Engineer: A binder for this DUF4351 domain-containing protein from Clostridia has to cover greasy helical surfaces while accommodating the charged and polar groups among them.

The target is: MVEYDGDKRYEAIKYKIENDIPLDNKDIMDLIFLPLMKNKWGEDEAARKVLELAEEIKDEEMQSIVIASVLGLADKYVRKEYIDRLKEVVRMTRIGAALIEEGRIEGRIEGRIRKAQESILDAIKAKFETIPDDLKDKIASINDEKKLDSLLVAVIKSDSLDEVYKKI

The starting minibinder is: ELTLKEVFELIKYFAKVLENEVKSLDKDEKEVFNKVLEKMEKEFKKKDDDDYDKPYDFFQDFLKVYTKFARKRLRRLLLQ

Co-folded model of the target and the binder:
Amino acid sequence: MVEYDGDKRYEAIKYKIENDIPLDNKDIMDLIFLPLMKNKWGEDEAARKVLELAEEIKDEEMQSIVIASVLGLADKYVRKEYIDRLKEVVRMTRIGAALIEEGRIEGRIEGRIRKAQESILDAIKAKFETIPDDLKDKIASINDEKKLDSLLVAVIKSDSLDEVYKKI
Amino acid sequence: ELTLKEVFELIKYFAKVLENEVKSLDKDEKEVFNKVLEKMEKEFKKKDDDDYDKPYDFFQDFLKVYTKFARKRLRRLLLQ
């Protein structure tokens, strides 16, 4: 731990937030590393305190940097049981909810892409009884859902693997 | 109150914790990230410990690159 006075920095930064005084780069760094500084709470509770204070940061970019950084570092120093508590605090914030929704949307898209790829490979195997490894790799690299949809139709219409290769 | 050395050590610790996230970057992003780290190490060797404001400016440059990783890592942690 660093010998820097985390309690004084917490109170100074809290004062700035409460009085609409802009935070500077020093404040941001001190918030991110505060749980590793000398403080009255210990690492687990200091991380929670900083995350709760960061929710009050009005600048959204600054807020997201602090929250993401504190939680990201906390994974390495807080007790396993306590990290779940910190995650829950973050999930209830506006930025945490937005990140969860973003990840769910991307996961749904990724899942549709993988299913579309599998459907093409299944059709190729069903029709031509073989799937060359290079063709499998080419299909796995296509991430455009509309292109995958039209490629499936193309496989159904093709009389040979050469025709399938031409459509990729 | 933090010395230049202490700030640099904290930034290095931060970068080391995130090493796996750095490896997932594309080539251009890795190059920018590594340039920022190299610049900070060079400036650290040149600078007096009393030049406190400059480490925080370099920290800001580091954060611009890091924000993309931090968001990705945070999202992964929250969905688990």

Analyst: Every structure and binding outcome here is computed, and none is measured. At the start, the binder's first helix lies against target M29, F33 and L73. Its third helix runs from target N25 past A68 to L99, with binder R75 forming salt bridges to target E102 and E106.

Engineer: With the starting design as the current lead, what does L10M in the first helix do?

Analyst: Computed binding stays about the same, so the change is not kept. Methionine rests against target M29 and F33 as leucine does, suggesting that either flexible hydrophobe suits this patch.

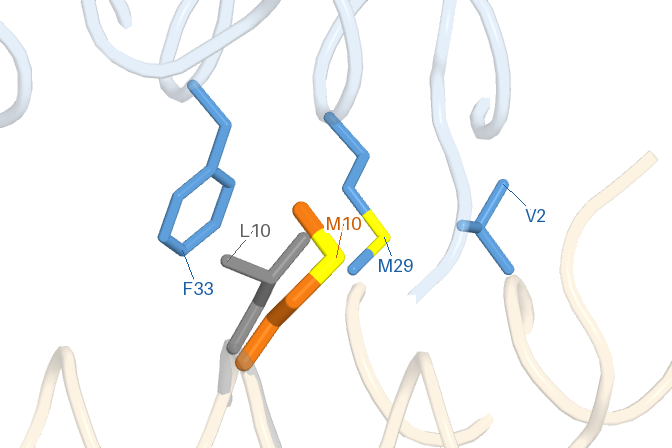
L10M near target M29 and F33, with the old side chain gray, the new one orange and target residues blue. The close-ups each come from a single predicted structure, whose polar contacts are dashed; the text counts only contacts that most of the models share.

Engineer: And L10M with F59L, Q60N and Y66I in the third helix?

Analyst: Predicted affinity is lower. In the lead, binder F59 sits against target I28, M29 and I32, binder Q60 hydrogen-bonds to target N25, and binder Y66 grazes target A68 and S69. Smaller side chains may fall short of these partners, but the variant has no reliable pose to confirm it.

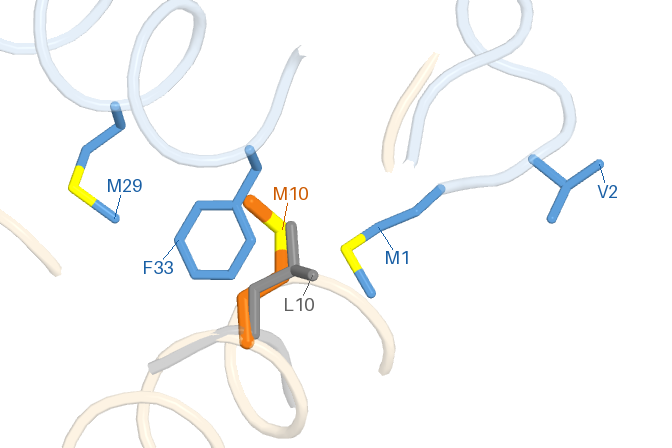
L10M beside target M1, M29 and F33.

Engineer: What about L63K, in the third helix?

Analyst: It is predicted to weaken binding. The leucine only brushes target I28 and I65, and the variant's placement is uncertain. Putting a charge beside those nonpolar side chains is a plausible cost.

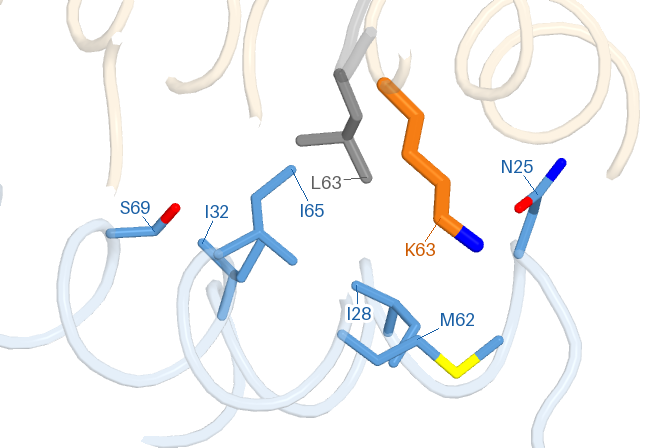
L63K among target I28, I32 and I65.

Engineer: How does Y56F, on the same helix, fare?

Analyst: Computed binding goes down. The tyrosine lies against target N25, K26 and M29, while the variant finds no dependable pose. Only a hydroxyl is removed, and the old contacts don't explain the loss.

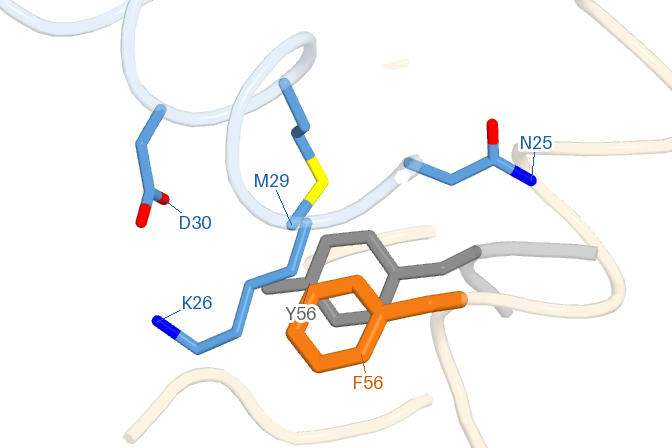
Y56F beside target N25, K26 and M29.

Engineer: Suppose L10Y, D57E, F59Y and L74M come together?

Analyst: Predicted affinity is lower, with no trustworthy pose. Binder D57 has no steady partner, but L10 and F59 cover the patch around target M29, and binder L74 meets target I67, A68 and L99. New hydroxyls or altered shapes could disturb this packing, though no single change can be blamed.

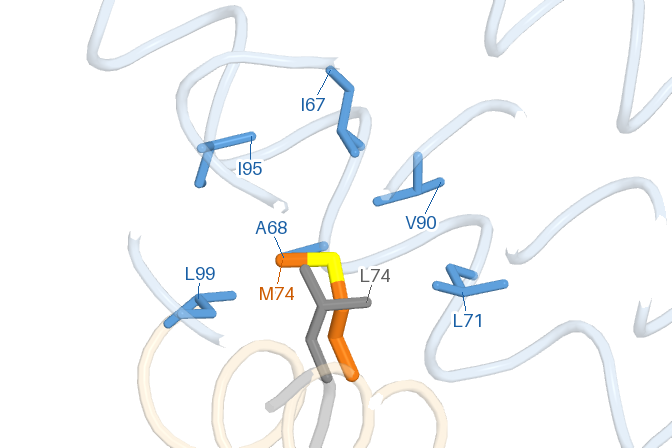
L74M near target I67, A68 and L99.

Engineer: And L77Y, late in the third helix?

Analyst: Computed binding goes down. Leucine lightly touches target L71 and K87, and with tyrosine the binder cannot be placed confidently. The larger, rigid ring may fit poorly there.

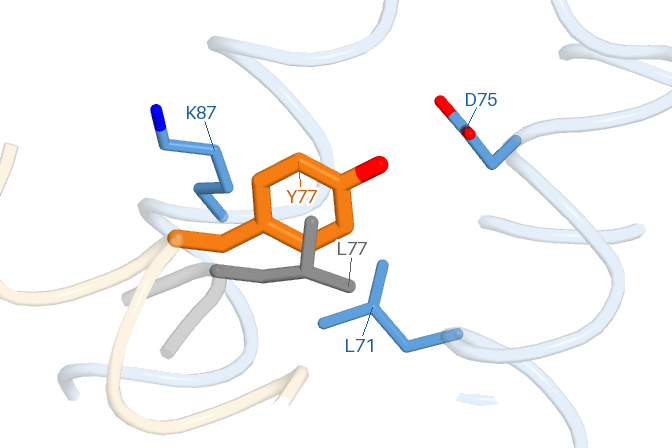
L77Y beside target L71, D75 and K87.

Engineer: What does R73F do, a turn earlier?

Analyst: Predicted affinity is about level, so the starting design remains the lead. Arginine grazes target G72, whereas phenylalanine settles on target A68. Elsewhere the binder gains contacts with target L36 and K76 but loses some with M29, F33 and L73, perhaps an even trade.

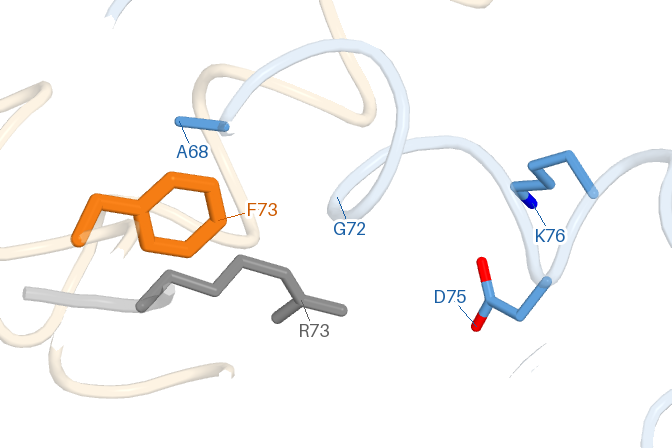
R73F near target A68 and G72.

Engineer: What about L2Y, K16I, R73F and L74I together?

Analyst: Computed binding goes up, and this becomes the current lead. In the binder's opening loop, L2 has no steady contact, but Y2 lies against target M1, Y4 and M29 and hydrogen-bonds to target R9 and D30. Tyrosine suits such a mixed patch, offering both a ring and a hydroxyl.

Binder F73 covers target A68 and G72, and binder I74 keeps leucine's partners while adding target S64. Position 16, in the first helix, stays off the interface. The new loop contacts look useful, but credit belongs to the whole set.

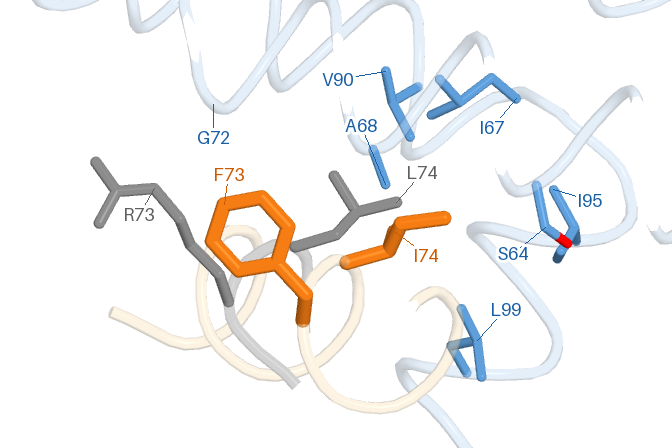
L74I and R73F near target S64, I67, A68, G72 and L99.

Engineer: And F33L, in the binder's second helix?

Analyst: Computed binding is essentially unchanged, and the lead stays. Neither side chain has a lasting contact with the target, which fits that result.

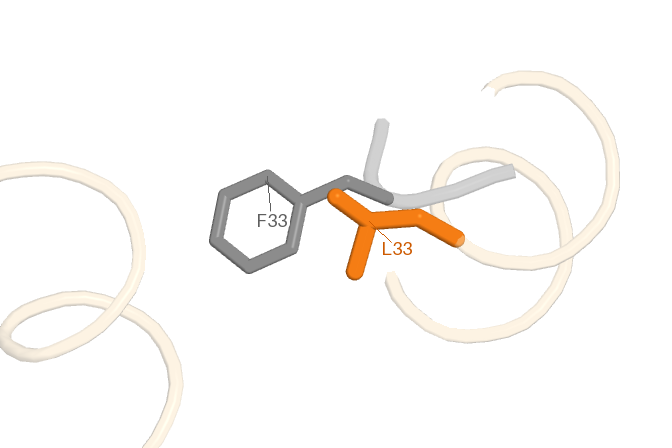
Binder change F33L, with no target residue close enough to draw.

Engineer: How do E1Y, V17W, Y56W and A70I do?

Analyst: They are predicted to weaken binding. Binder position 1 remains marginal, while W17 loses valine's contacts with target L73 and K76. Binder W56 trades target K26 for N25 and I28, and binder I70 reaches beyond target S64 to I65 and A68. The added bulk may shift the helices, since binder F59 also slips off target I28 toward I32.

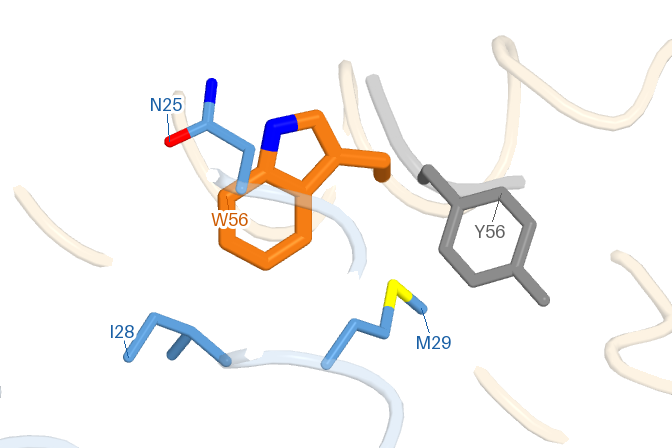
Y56W near target N25, I28 and M29, with the old binder laid onto the new pose.

Engineer: What about F14D, Y56R, R75L and L79R?

Analyst: Predicted affinity is far lower, and no credible pose emerges. Charges replace binder F14, Y56 and L79, which lie against target L73, M29 and I100 respectively, and R75L removes the salt bridge to target E106. Burying unpaired charges is generally costly, though these effects cannot be separated.

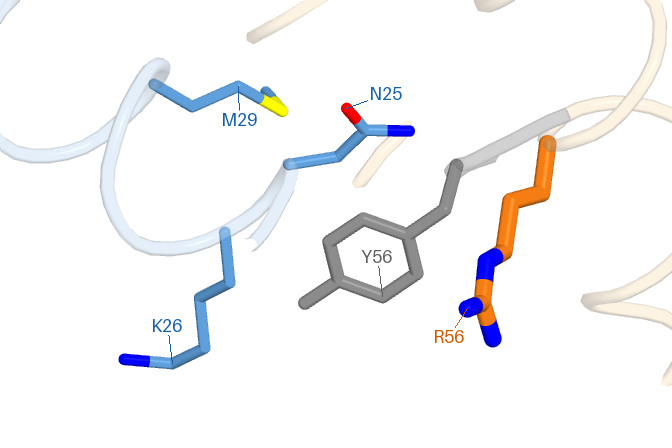
Y56R near target N25, K26 and M29, with the variant laid onto the earlier design's pose.

Engineer: And L10M, F59L, A70S and L79M?

Analyst: Computed binding holds about steady, so none is carried forward. Binder M10 adds target M29, and binder S70 gains a hydrogen bond to target S64. Possibly offsetting this, binder L59 loses target I28, and binder M79 lets go of target I100 and G103.

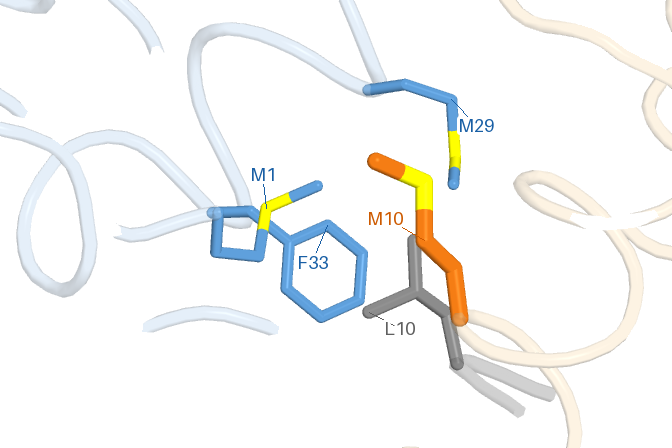
L10M with target M1, M29 and F33.

Engineer: What does F14L do in the first helix?

Analyst: Predicted affinity is higher, making this the current lead. Phenylalanine touches target S69 and L73, while leucine keeps only S69, so its own contacts don't explain the gain. A smaller hydrophobe may let the helix seat differently, as binder L10 now reaches target I32 and L73.

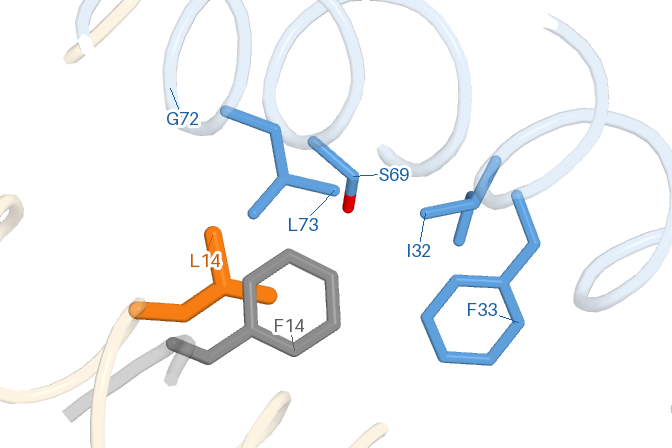
F14L among target I32, F33, S69 and L73.

Engineer: How about L10M, Y56F, F59L and T67L?

Analyst: Computed binding goes down. Binder M10 exchanges target I32 and L73 for M1 and M29. Binder F56 and Y2 lose target M29, and binder L59 loses target I28. In the third helix, L67 keeps threonine's partners, target E61 and I65. The rearranged packing may simply fit less well.

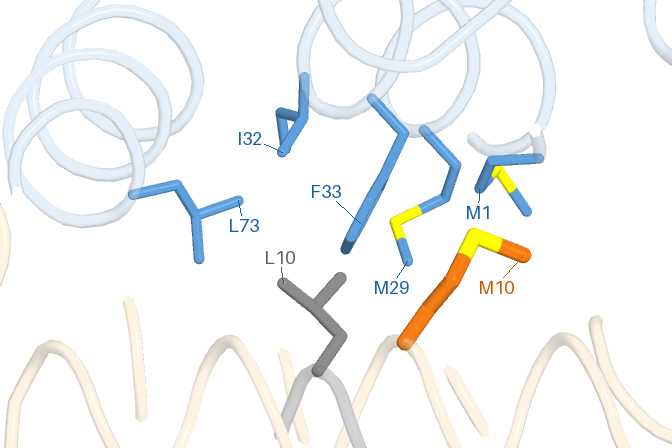
L10M among target M1, M29, I32, F33 and L73.

Engineer: And L10M, F59L and T67L with Q60L?

Analyst: That set is also predicted to weaken binding. Binder M10 and L59 shift as before, and position 60 only skims target N25 with either side chain. Because L10M and F59L are tolerated in an earlier combination, T67L is a suspect, placing a larger nonpolar group beside target E61. No design isolates it, however.

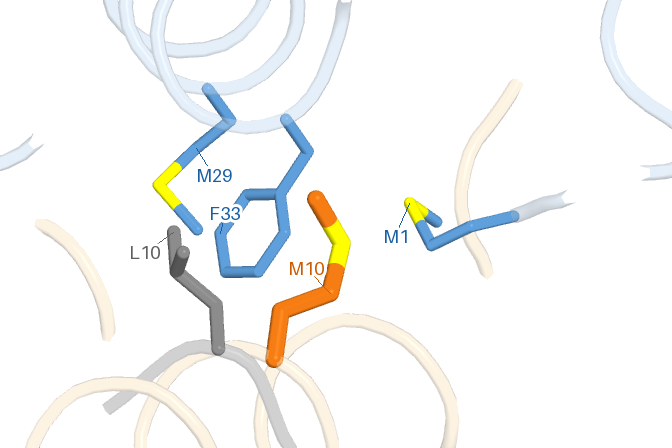
L10M near target M1, M29 and F33, with the old binder laid onto the new pose.

Engineer: What happens with F73R, restoring the original residue?

Analyst: Predicted affinity is lower, so F73 stays. Arginine keeps target A68 but loses G72, and binder Y13 leaves target K76. Alanine and glycine leave a shallow surface that a flat ring can cover. Since R73F alone is neutral in the starting design, its value seems to depend on the other changes.

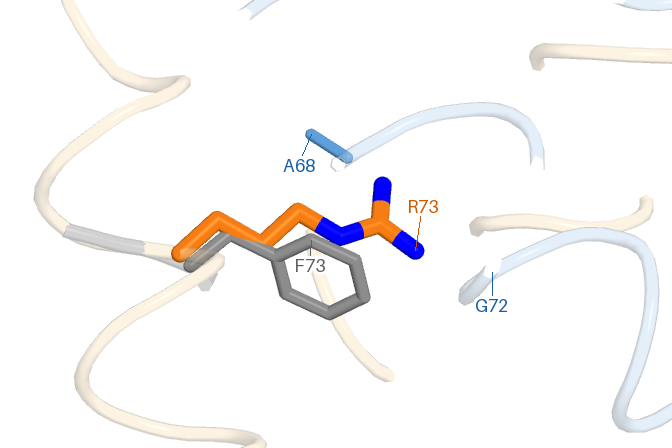
F73R beside target A68 and G72.

Engineer: And V7I, V17S, M40L and F73Y?

Analyst: Computed binding hardly moves, and the lead is retained. Binder Y73 still covers target A68 and G72, consistent with the ring being what matters. Binder I7 keeps target M29, binder S17 gives up only a glancing contact with target G72, and position 40 in the second helix remains off the interface.

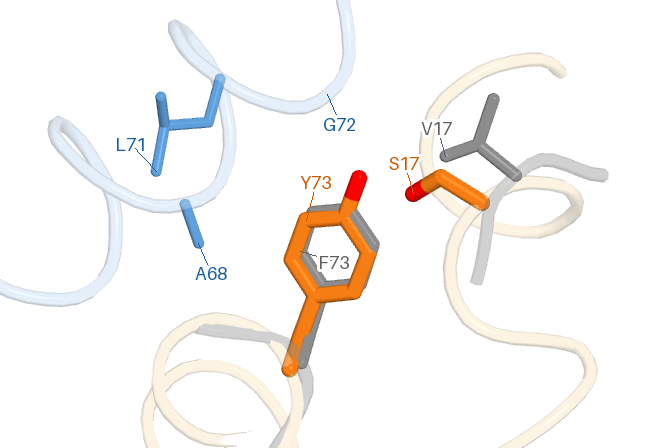
F73Y and V17S near target A68, L71 and G72.

Engineer: What does Y56F alone do on the current lead?

Analyst: It is predicted to strengthen binding, and it is kept. Both rings lie against target N25, K26 and M29, so the contacts don't explain the gain. The same change lowers predicted affinity in the starting design, which suggests that the hydroxyl's effect depends on the surrounding interface.

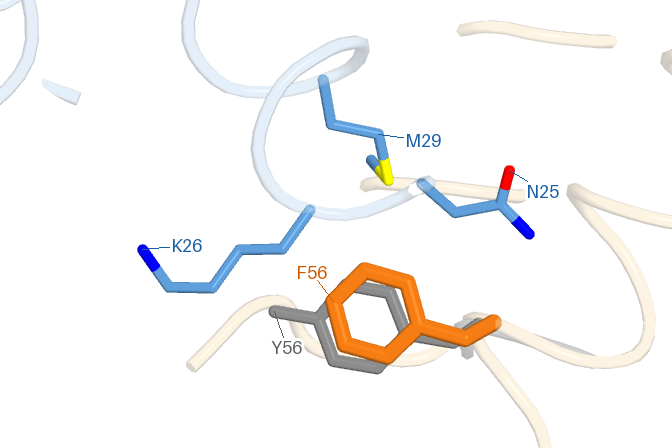
Y56F with target N25, K26 and M29.

Engineer: Which design comes out best overall?

Analyst: That one, carrying L2Y, F14L, K16I, Y56F, R73F and L74I. Its predicted affinity is far higher than the starting design's, and its interface is modelled with confidence.

Its sequence is: EYTLKEVFELIKYLAIVLENEVKSLDKDEKEVFNKVLEKMEKEFKKKDDDDYDKPFDFFQDFLKVYTKFARKFIRRLLLQ

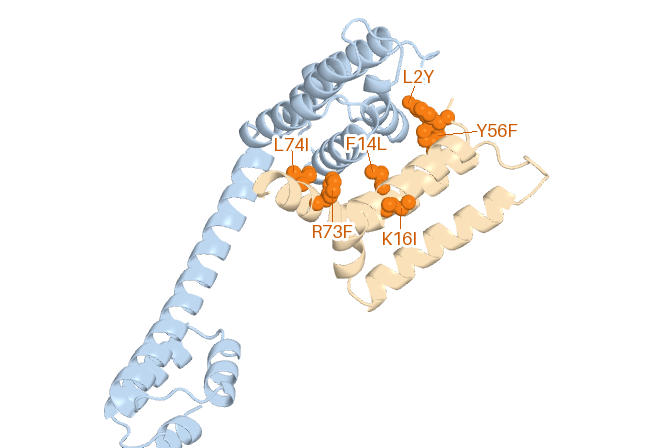
The final complex, with the target pale blue, the binder pale orange and side chains that differ from the start as orange spheres.

Engineer: So what does this target want from a binder?

Analyst: The predictions favor close hydrophobic packing with a few polar anchors. Around target M29 and F33, that means binder Y2, which also hydrogen-bonds to target D30, aliphatic residues at binder positions 7 and 10, and rings at 56 and 59. Leucine is preferred to phenylalanine at 14, while phenylalanine beats tyrosine at 56 only in the later setting.

Further along, they favor an aromatic ring at binder 73 over target A68 and G72, branched hydrophobes at binder 74, 78 and 79 toward target L99 and I100, and binder R71 and R75 paired with target E102 and E106.

They disfavor lysine at binder 63 and tyrosine at 77. With less certainty, because those changes come in groups, they also argue against charges at 14, 56 and 79, tryptophan at 17 and 56, and leucine at 67.